Student: The target is a helix-turn-helix type 11 domain-containing protein from Bacillota.

Target sequence: MQKELLAKHLRRYHHGAENAVISRELEHTFRVSGKELRDQVNALRRAGVPIASDQNGYFYAKTEAEVRLTIQHMRNRISGISAAITGLRHSLAAFDNTQIRLPLEGGDDS

Starting nanobody, numbered sequentially along the chain: QVQLQESGGGLVQAGGSLRLSCAASGSISSNDFMGWYRQAPGKQREFVAISIVILTLYAGSVKGRFTISRDNAKNTVYLQMNSLEPEDTAVYYCNVFTNEADYWGQGTQVTVSA

The predicted pose of the binder on its target:
């Protein structure tokens, strides 16, 4: 799929948040996988094309506010991933070489 | 209604440069997309470059060698083509994309000799 075709499609048919389109519809329209679609959206965003998204799907932004909300949602996802990584690092304690303990004692730190 | 006039095509040796121009007549917004496509003999028309307001997109095969620019006061889009290769030989078409329609020029031939 050519990313300029995606940009043209969103600009013409899905301009502004009220005209957002779910990813499955775009996957069908362009006959691409969800991964291919996300990769193309990423490429457009990296090029500075204002492809926004919210809970209703993707759209070509009309306003600065729509872009800023998309940025905020992406920042929130980064924070969630960071929190998950922190939790996963704590779980490493379950793999130290101490035997599994009954309620009074846990494993050692690794 | 938009009419497009391309110019600047021609014959050039590999490694050389050409600059294409496309002047649009009629009503064009700075928010309309202006760009270039090309078609080699026996092949489908392919994307080259597009100007979206102040942003640009390029086909991978031309990135770093071609530069699109736009003069909104003159409704004109340019394609600077450097380091040309024989594979760049094609008819180059100007395109204007609006909310209502796609407009295409007649094309200008670019031939790159080895």
């Amino acid at each position: 799929m050519q990313k300029e075709l995606l940009a043209k499609h969103l600009r013409r048919y899905h301009h502004g948040a009220e005209n957002a389109v779910i990813s499955r519809e775009l996957e069908h329209t362009f006959r691409v996988s969800g991964k291919e679609l996300r990769d193309q959206v990423n490429a457009l965003r990296r090029a500075g094309v204002p492809i926004a998204s919210d809970q209703n799907g993707y759209f070509y932004a009309k306003t600065e506010a729509e872009v800023r909300l998309t940025i905020q949602h992406m920042r929130n996802r980064i924070s969630g991933i960071s929190a998950a990584i922190t939790g996963l690092r704590h779980s490493l304690a379950a793999f130290d070489n101490t035997q599994i303990r009954l309620p009074l004692e846990g494993g050692d730190d690794s | 209604q938009v009419q497009l006039q391309e110019s600047g095509g021609g014959l050039v040796q590999a490694g050389g440069s050409l600059r294409l121009s496309c002047a649009a007549s009629g009503s064009i917004s700075s928010n309309d997309f202006m760009g270039w496509y090309r078609q080699a003999p026996g092949k489908q028309r392919e994307f080259v470059a597009i100007s979206i307001v102040i942003l640009t997109l390029y086909a991978g095969s031309v990135k770093g060698r071609f530069t699109i620019s736009r003069d909104n006061a003159k409704n004109t889009v340019y394609l600077q083509m450097n380091s040309l290769e024989p594979e760049d030989t094609a008819v180059y078409y100007c395109n204007v994309f609006t909310n209502e329609a796609d407009y295409w020029g007649q094309g200008t031939q670019v031939t790159v000799s080895a």

Tutor: All the structures and outcomes we discuss are computed predictions, untested by experiment.

Student: Does Y58L/E100Y/A101V tend to improve or spoil binding?

Tutor: It tends to spoil predicted binding, so the start remains the parent sequence. Binder Tyr58 only grazes target Lys3, while binder Glu100 and Ala101 graze target Arg12. The variant has no reliable pose. Losing a negative charge near arginine may matter, but such light contacts explain little.

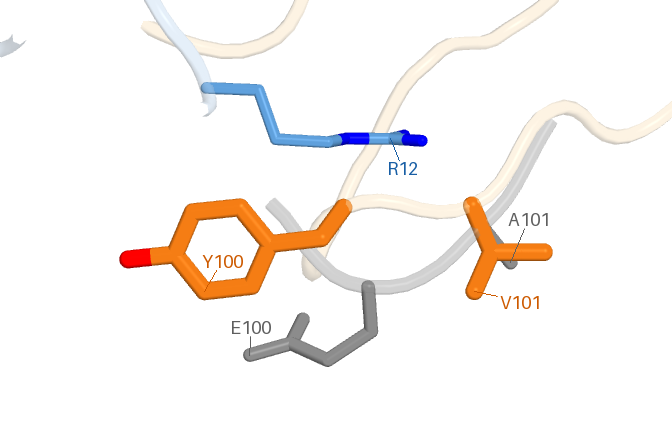
E100Y/A101V overlaid on the parent's pose near target Arg12, with old side chains gray, new ones orange and target residues blue. In every panel, a dashed line is a polar contact in that particular model; the discussion ignores those that don't recur across predictions.

Student: Would you keep the L57M/N95R/D102G variant or drop it?

Tutor: Drop it; predicted binding suffers badly. In the parent, Leu57 rests against target Glu4, Leu44 and Val49, Asn95 hydrogen-bonds to target Lys8, and Asp102 brushes target Lys8 and Arg12. Adding arginine and removing aspartate beside these basic residues could cause repulsion, though no single substitution can be blamed.

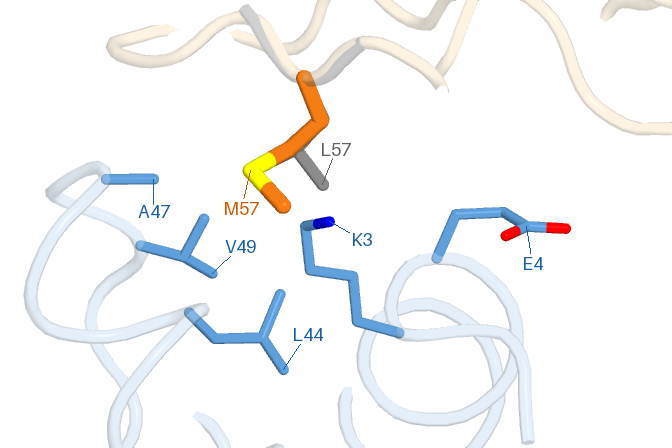
L57M overlaid on the parent's pose near target Glu4, Leu44 and Val49.

Student: How does F33W/I50T change affinity for the target?

Tutor: It is expected to lower it. Binder Phe33, in CDR1, nestles among target Ala7, Lys8, Arg11 and Tyr60, while binder Ile50 skims target Glu4 and Lys8. Tryptophan may be too bulky, or threonine may offer too little nonpolar surface.

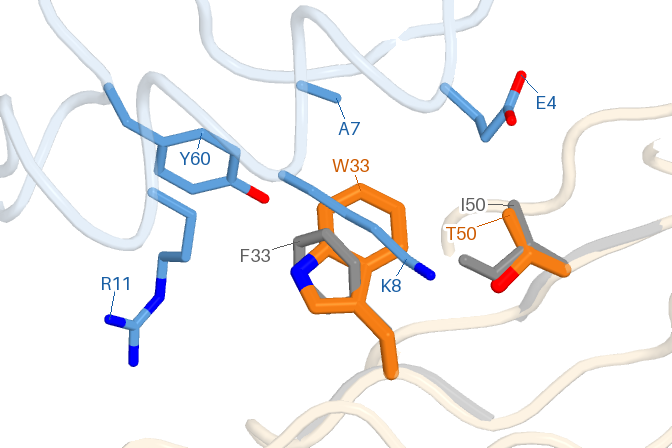
F33W/I50T overlaid on the parent's pose near target Glu4, Ala7, Lys8, Arg11 and Tyr60.

Student: Does F97H weaken or strengthen the binder's grip?

Tutor: It weakens the predicted grip. Binder Phe97, in CDR3, lies against target Lys8 and Arg12, whose long side chains can support an aromatic ring. The smaller, more polar histidine may replace that packing poorly in this sequence, though its placement is uncertain.

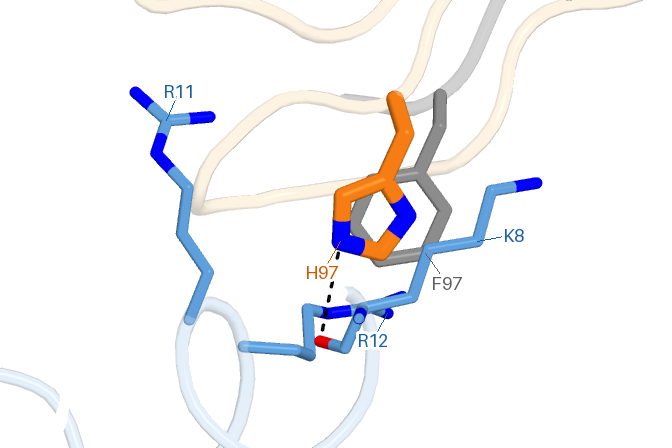
F97H beside target Lys8, Arg11 and Arg12.

Student: Is F33D/F97W/A101G an upgrade?

Tutor: No, a predicted downgrade. Both binder phenylalanines that touch target Lys8 change at once. Aspartate complements the nearby positive charges but gives up a ring, tryptophan demands more room, and glycine may loosen CDR3. Any of these could contribute.

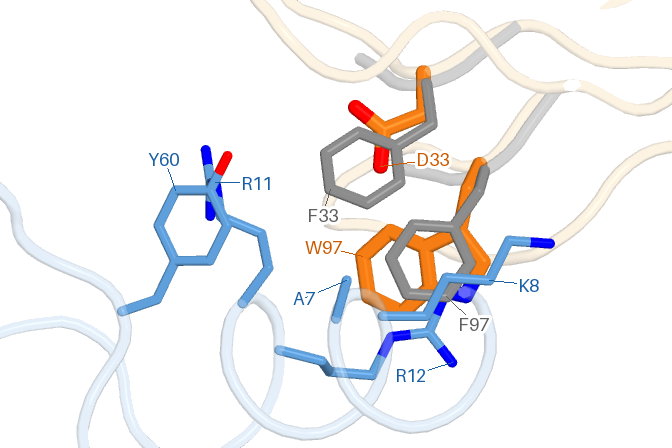
F33D/F97W overlaid on the parent's pose near target Lys8, Arg11, Arg12 and Tyr60.

Student: Could you tell me whether L57K/D102S improves or spoils binding?

Tutor: It spoils predicted binding severely. Lysine puts a charge where binder Leu57 meets the target's nonpolar Leu44 and Val49, and serine removes an acid near target Lys8 and Arg12. Both make the binder more positive, which probably suits this largely basic site poorly.

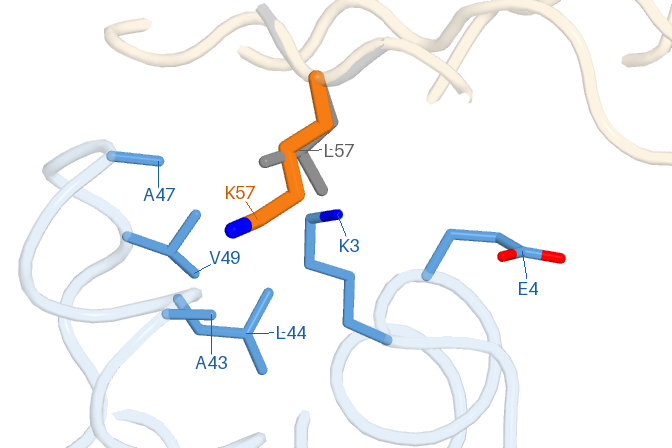
L57K overlaid on the parent's pose near target Glu4, Leu44 and Val49.

Student: Should I keep N31Y/A101N or drop it?

Tutor: Drop it; modelled binding suffers. Binder Asn31 has only glancing contact with target Arg11, as binder Ala101 does with target Arg12. Both replacements are larger, but the contacts offer no clear explanation.

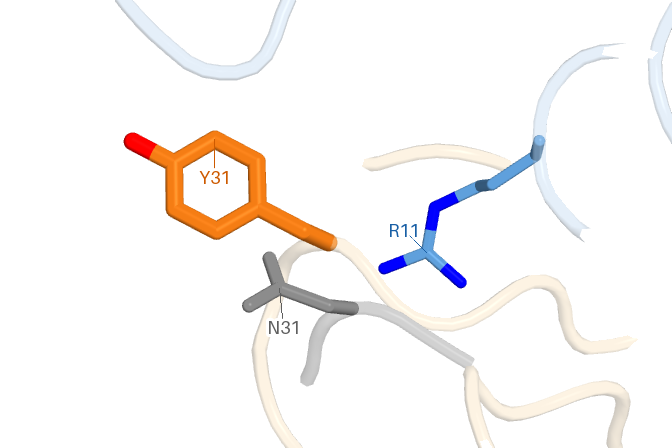
N31Y beside target Arg11.

Student: What does L55T/F97H/N99H do to affinity?

Tutor: It raises predicted affinity greatly, and this design becomes the parent sequence. Binder Leu55 lies against target Gly48 and Val49, whereas Thr55 sits against target Ala47 and hydrogen-bonds to its backbone. Binder His97 retains the packing against target Lys8 and Arg12, adding hydrogen bonds to the former's backbone and to the latter. Binder His99 trades asparagine's hydrogen bond to target Arg11 for packing against that residue and target His15, keeping its backbone bond to target Arg12.

Elsewhere, binder Asp32 gains a salt bridge and binder Asn31 a backbone hydrogen bond, both with target Arg11, and binder Ile52 settles against target Val49. Since F97H alone is unfavorable, the gain seems to need one or both of its companions.

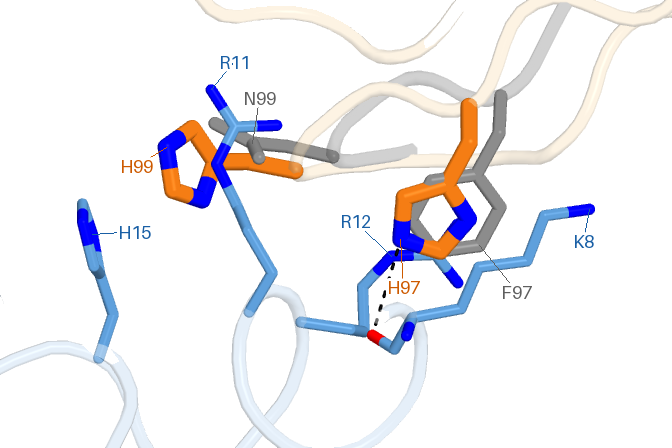
F97H/N99H beside target Lys8, Arg11, Arg12 and His15.

Student: Would H97Q/E100W weaken or strengthen the grip?

Tutor: It weakens the computed grip sharply. Glutamine can form hydrogen bonds, but lacks the ring that binder His97 lays against target Lys8 and Arg12. Replacing binder Glu100 also swaps an acid near that arginine for considerable bulk. The two effects cannot be separated here.

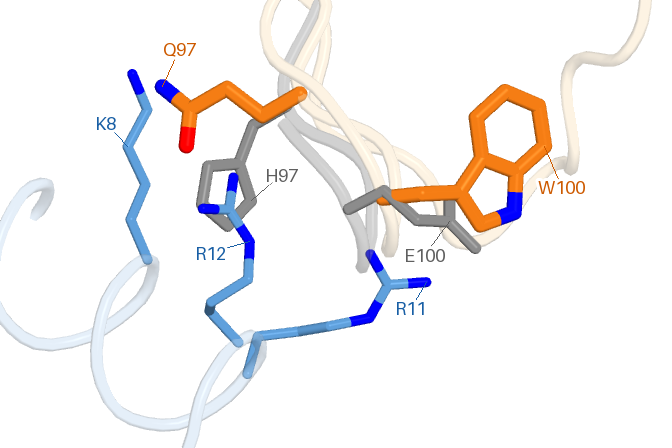
H97Q/E100W overlaid on the parent's pose near target Lys8, Arg11 and Arg12.

Student: Does I52W count as an upgrade?

Tutor: No, a large predicted downgrade. Binder Ile52, in CDR2, makes a hydrophobic contact with target Val49, and with tryptophan no convincing complex emerges. The space probably fits a compact aliphatic side chain better than a double ring.

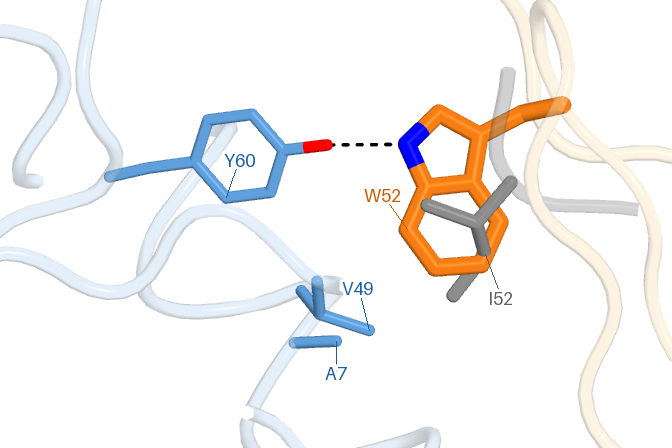
I52W beside target Ala7, Val49 and Tyr60.

Student: Does I50V/D102S tend to help or harm binding?

Tutor: It harms predicted binding greatly. In the current parent, Asp102 forms salt bridges with target Lys8 and Arg12, which neutral serine cannot reproduce. That is a plausible cause, although trimming binder Ile50 near target Glu4 and Lys8 may also matter.

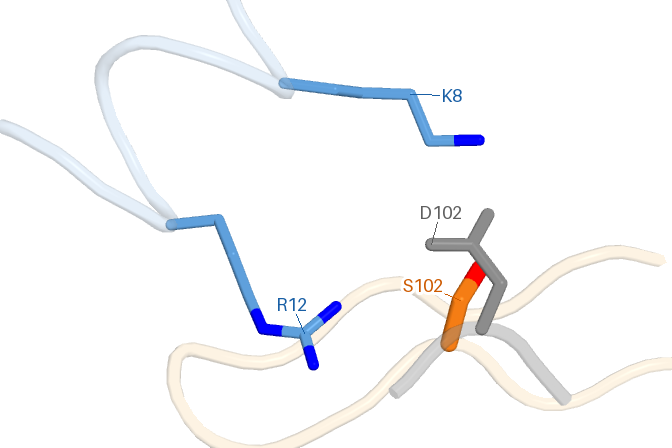
D102S beside target Lys8 and Arg12.

Student: Would you keep or drop T55L/L57V/A101S?

Tutor: Drop it; predicted binding falls steeply. Restoring binder Leu55 removes the hydroxyl that presumably bonds to the backbone of target Ala47. Valine shortens binder Leu57, which now leans on target Lys3 and Glu4. Binder Ala101 bonds to target Arg12 through its own backbone, which serine could in principle preserve, but none of the three is isolated.

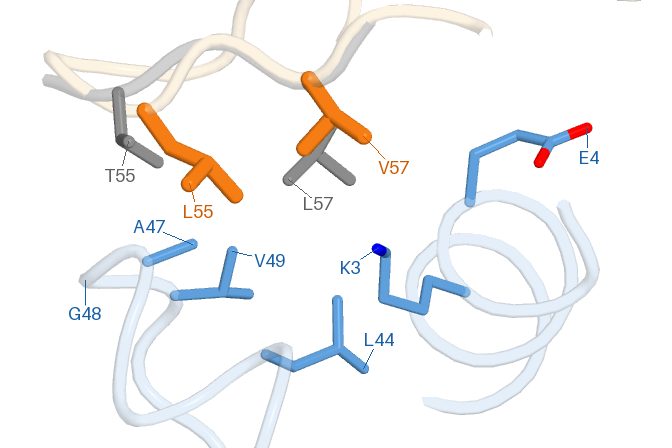
T55L/L57V overlaid on the parent's pose near target Lys3, Glu4, Ala47 and Val49.

Student: How does N95L change affinity?

Tutor: It lowers predicted affinity a great deal. Binder Asn95 hydrogen-bonds to target Lys8. Leucine is similar in size but cannot accept that bond, so it likely leaves the lysine's charged tip facing a nonpolar surface.

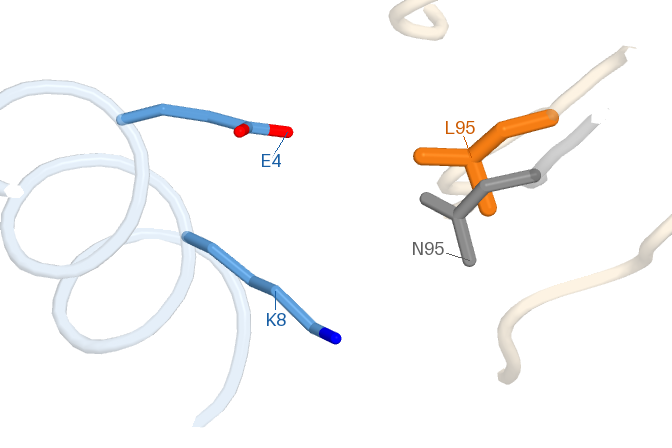
N95L beside target Glu4 and Lys8.

Student: Does I50T loosen or tighten the binder's hold?

Tutor: It loosens the modelled hold markedly. Binder Ile50 makes only faint contact with target Glu4 and Lys8, which does not explain so large a loss. Perhaps its hydrophobic bulk supports neighboring binder side chains in a way threonine cannot.

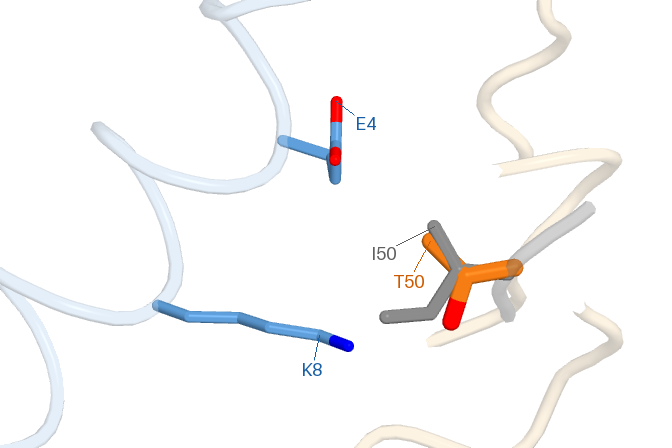
I50T beside target Glu4 and Lys8.

Student: Is N31E an upgrade?

Tutor: Yes, a predicted upgrade, and it joins the parent sequence. Binder Asn31 has a backbone hydrogen bond to target Arg11; Glu31 merely brushes that arginine, while binder His97 gains a backbone bond to it. Extra negative charge near a basic patch may help, though the glutamate forms no salt bridge.

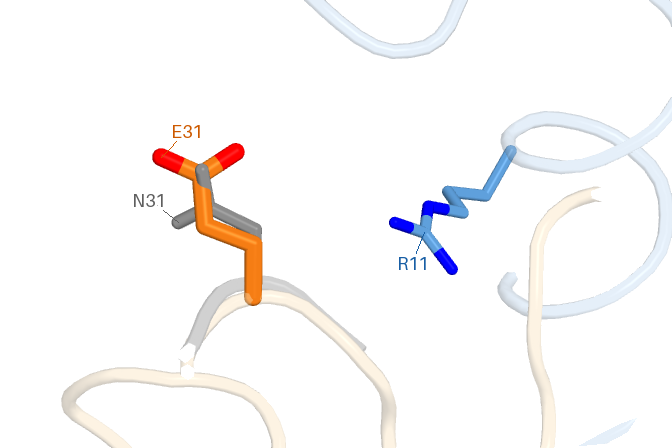
N31E beside target Arg11.

Student: Would H97S/H99V tend to improve or spoil binding?

Tutor: It improves predicted binding, and both substitutions enter the parent sequence. Binder Ser97 still touches target Lys8 and hydrogen-bonds to target Arg12, but gives up histidine's other contacts. Binder Val99 keeps the backbone bond to target Arg12 and adds packing against target Arg11, which His99 no longer makes in the preceding parent. Binder Ile50 also closes onto target Glu4. The smaller pair may let the surfaces fit more snugly.

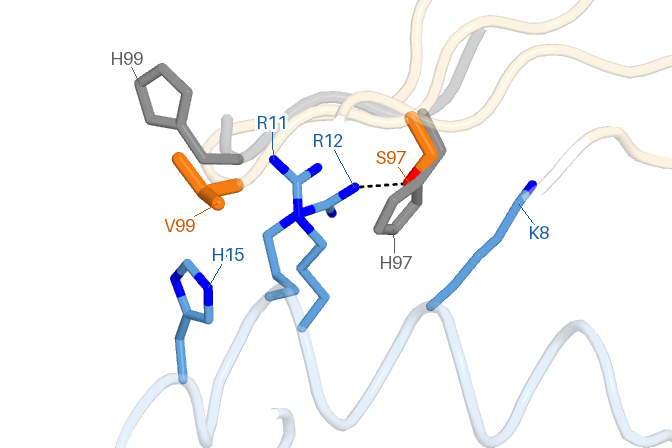
H97S/H99V beside target Lys8, Arg11, Arg12 and His15.

Student: Is T56L one to keep or drop?

Tutor: Either way; predicted binding hardly shifts, so the parent keeps Thr56. Neither side chain contacts the target consistently. Binder Thr55 gains packing against target Val49 while binder Leu57 loses it against target Glu4, and these changes may offset each other.

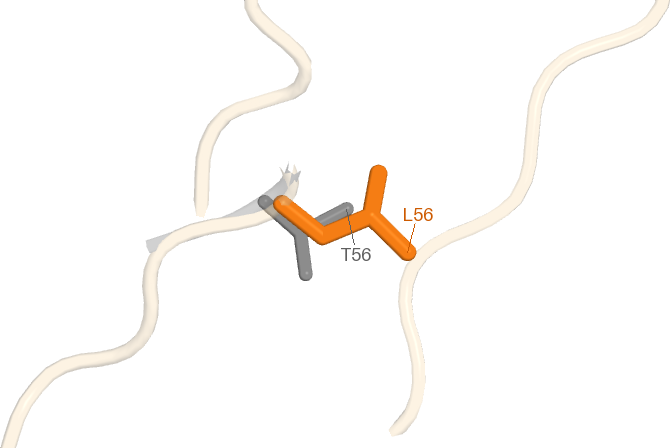
T56L, with no target residue close enough to be drawn.

Student: What happens to affinity with F33G?

Tutor: It is predicted to fall sharply. Glycine removes the whole ring that binder Phe33 sets among target Ala7, Lys8, Arg11 and Tyr60. This probably leaves a gap in the interface and may also make CDR1 more flexible.

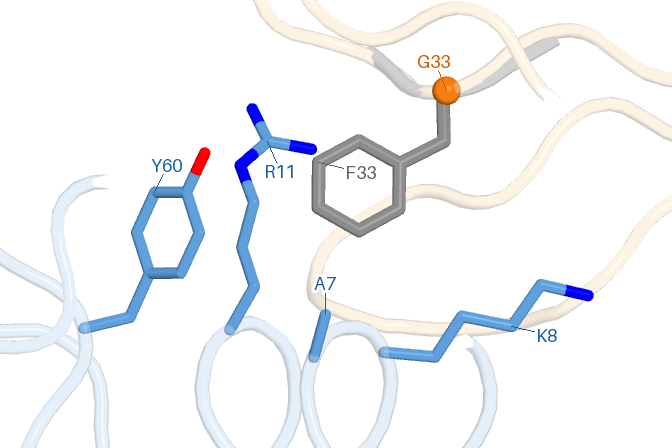
F33G overlaid on the parent's pose near target Ala7, Lys8, Arg11 and Tyr60.

Student: Does I54N/N95Y weaken or strengthen the grip?

Tutor: It weakens the predicted grip greatly. Binder Ile54 only skims target Gly48, whereas binder Asn95 hydrogen-bonds to target Lys8. Tyrosine is probably too long to reproduce that bond, which would agree with N95L, but I54N may contribute too.

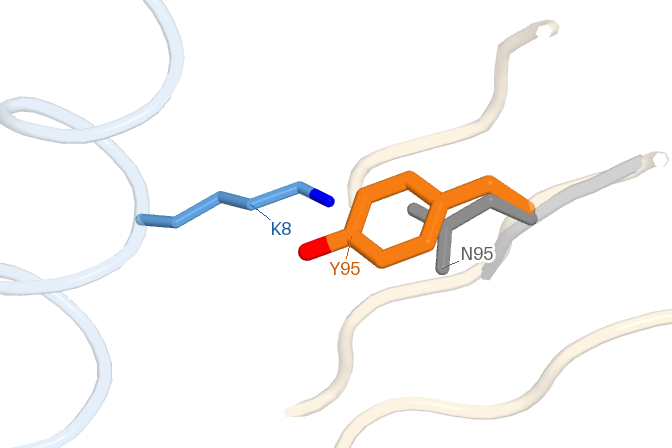
N95Y overlaid on the parent's pose near target Lys8.

Student: Which design is best overall?

Tutor: The one carrying N31E/L55T/F97S/N99V relative to the start. It is predicted to bind far better, with a confidently modelled interface.

Its sequence: QVQLQESGGGLVQAGGSLRLSCAASGSISSEDFMGWYRQAPGKQREFVAISIVITTLYAGSVKGRFTISRDNAKNTVYLQMNSLEPEDTAVYYCNVSTVEADYWGQGTQVTVSA

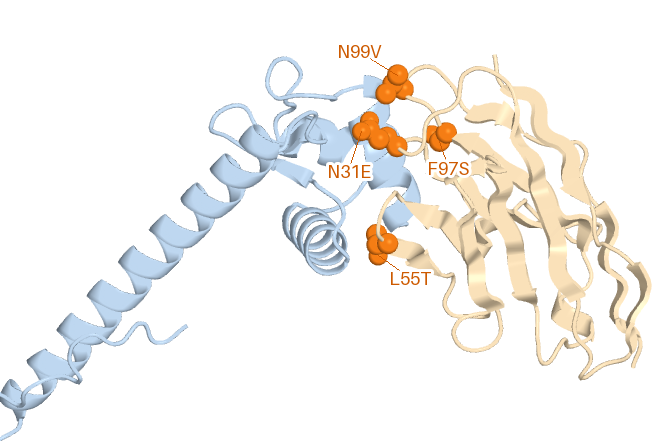
The whole final complex, with the target pale blue, the binder pale orange and side chains that differ from the start as orange spheres.

Student: What does this target want from a binder?

Tutor: The predictions favor acids and hydrogen-bonding groups facing the target's helical Lys8, Arg11 and Arg12. Binder Asp32 and Asp102 supply salt bridges, Asn95 and Ser97 supply hydrogen bonds, and the backbones of binder Thr98, Val99 and Ala101 hold target Arg12. From the binder's framework, Tyr37 bonds to target Glu4 and Lys8, and Phe47 rests against that glutamate, though neither is varied here.

They also favor closely fitted packing from the binder: a phenyl ring at 33, isoleucines at 50 and 52, and leucine at 57. The best design combines these with a small hydroxyl-bearing residue at 55 facing target Ala47, an acid at 31 and a compact pair at 97 and 99.

The predictions argue against removing the binder's Phe33 ring, putting tryptophan at 52 or threonine at 50, and sacrificing the Asn95 hydrogen bond. Every design lacking binder Asp102 also fares badly, though always alongside other substitutions.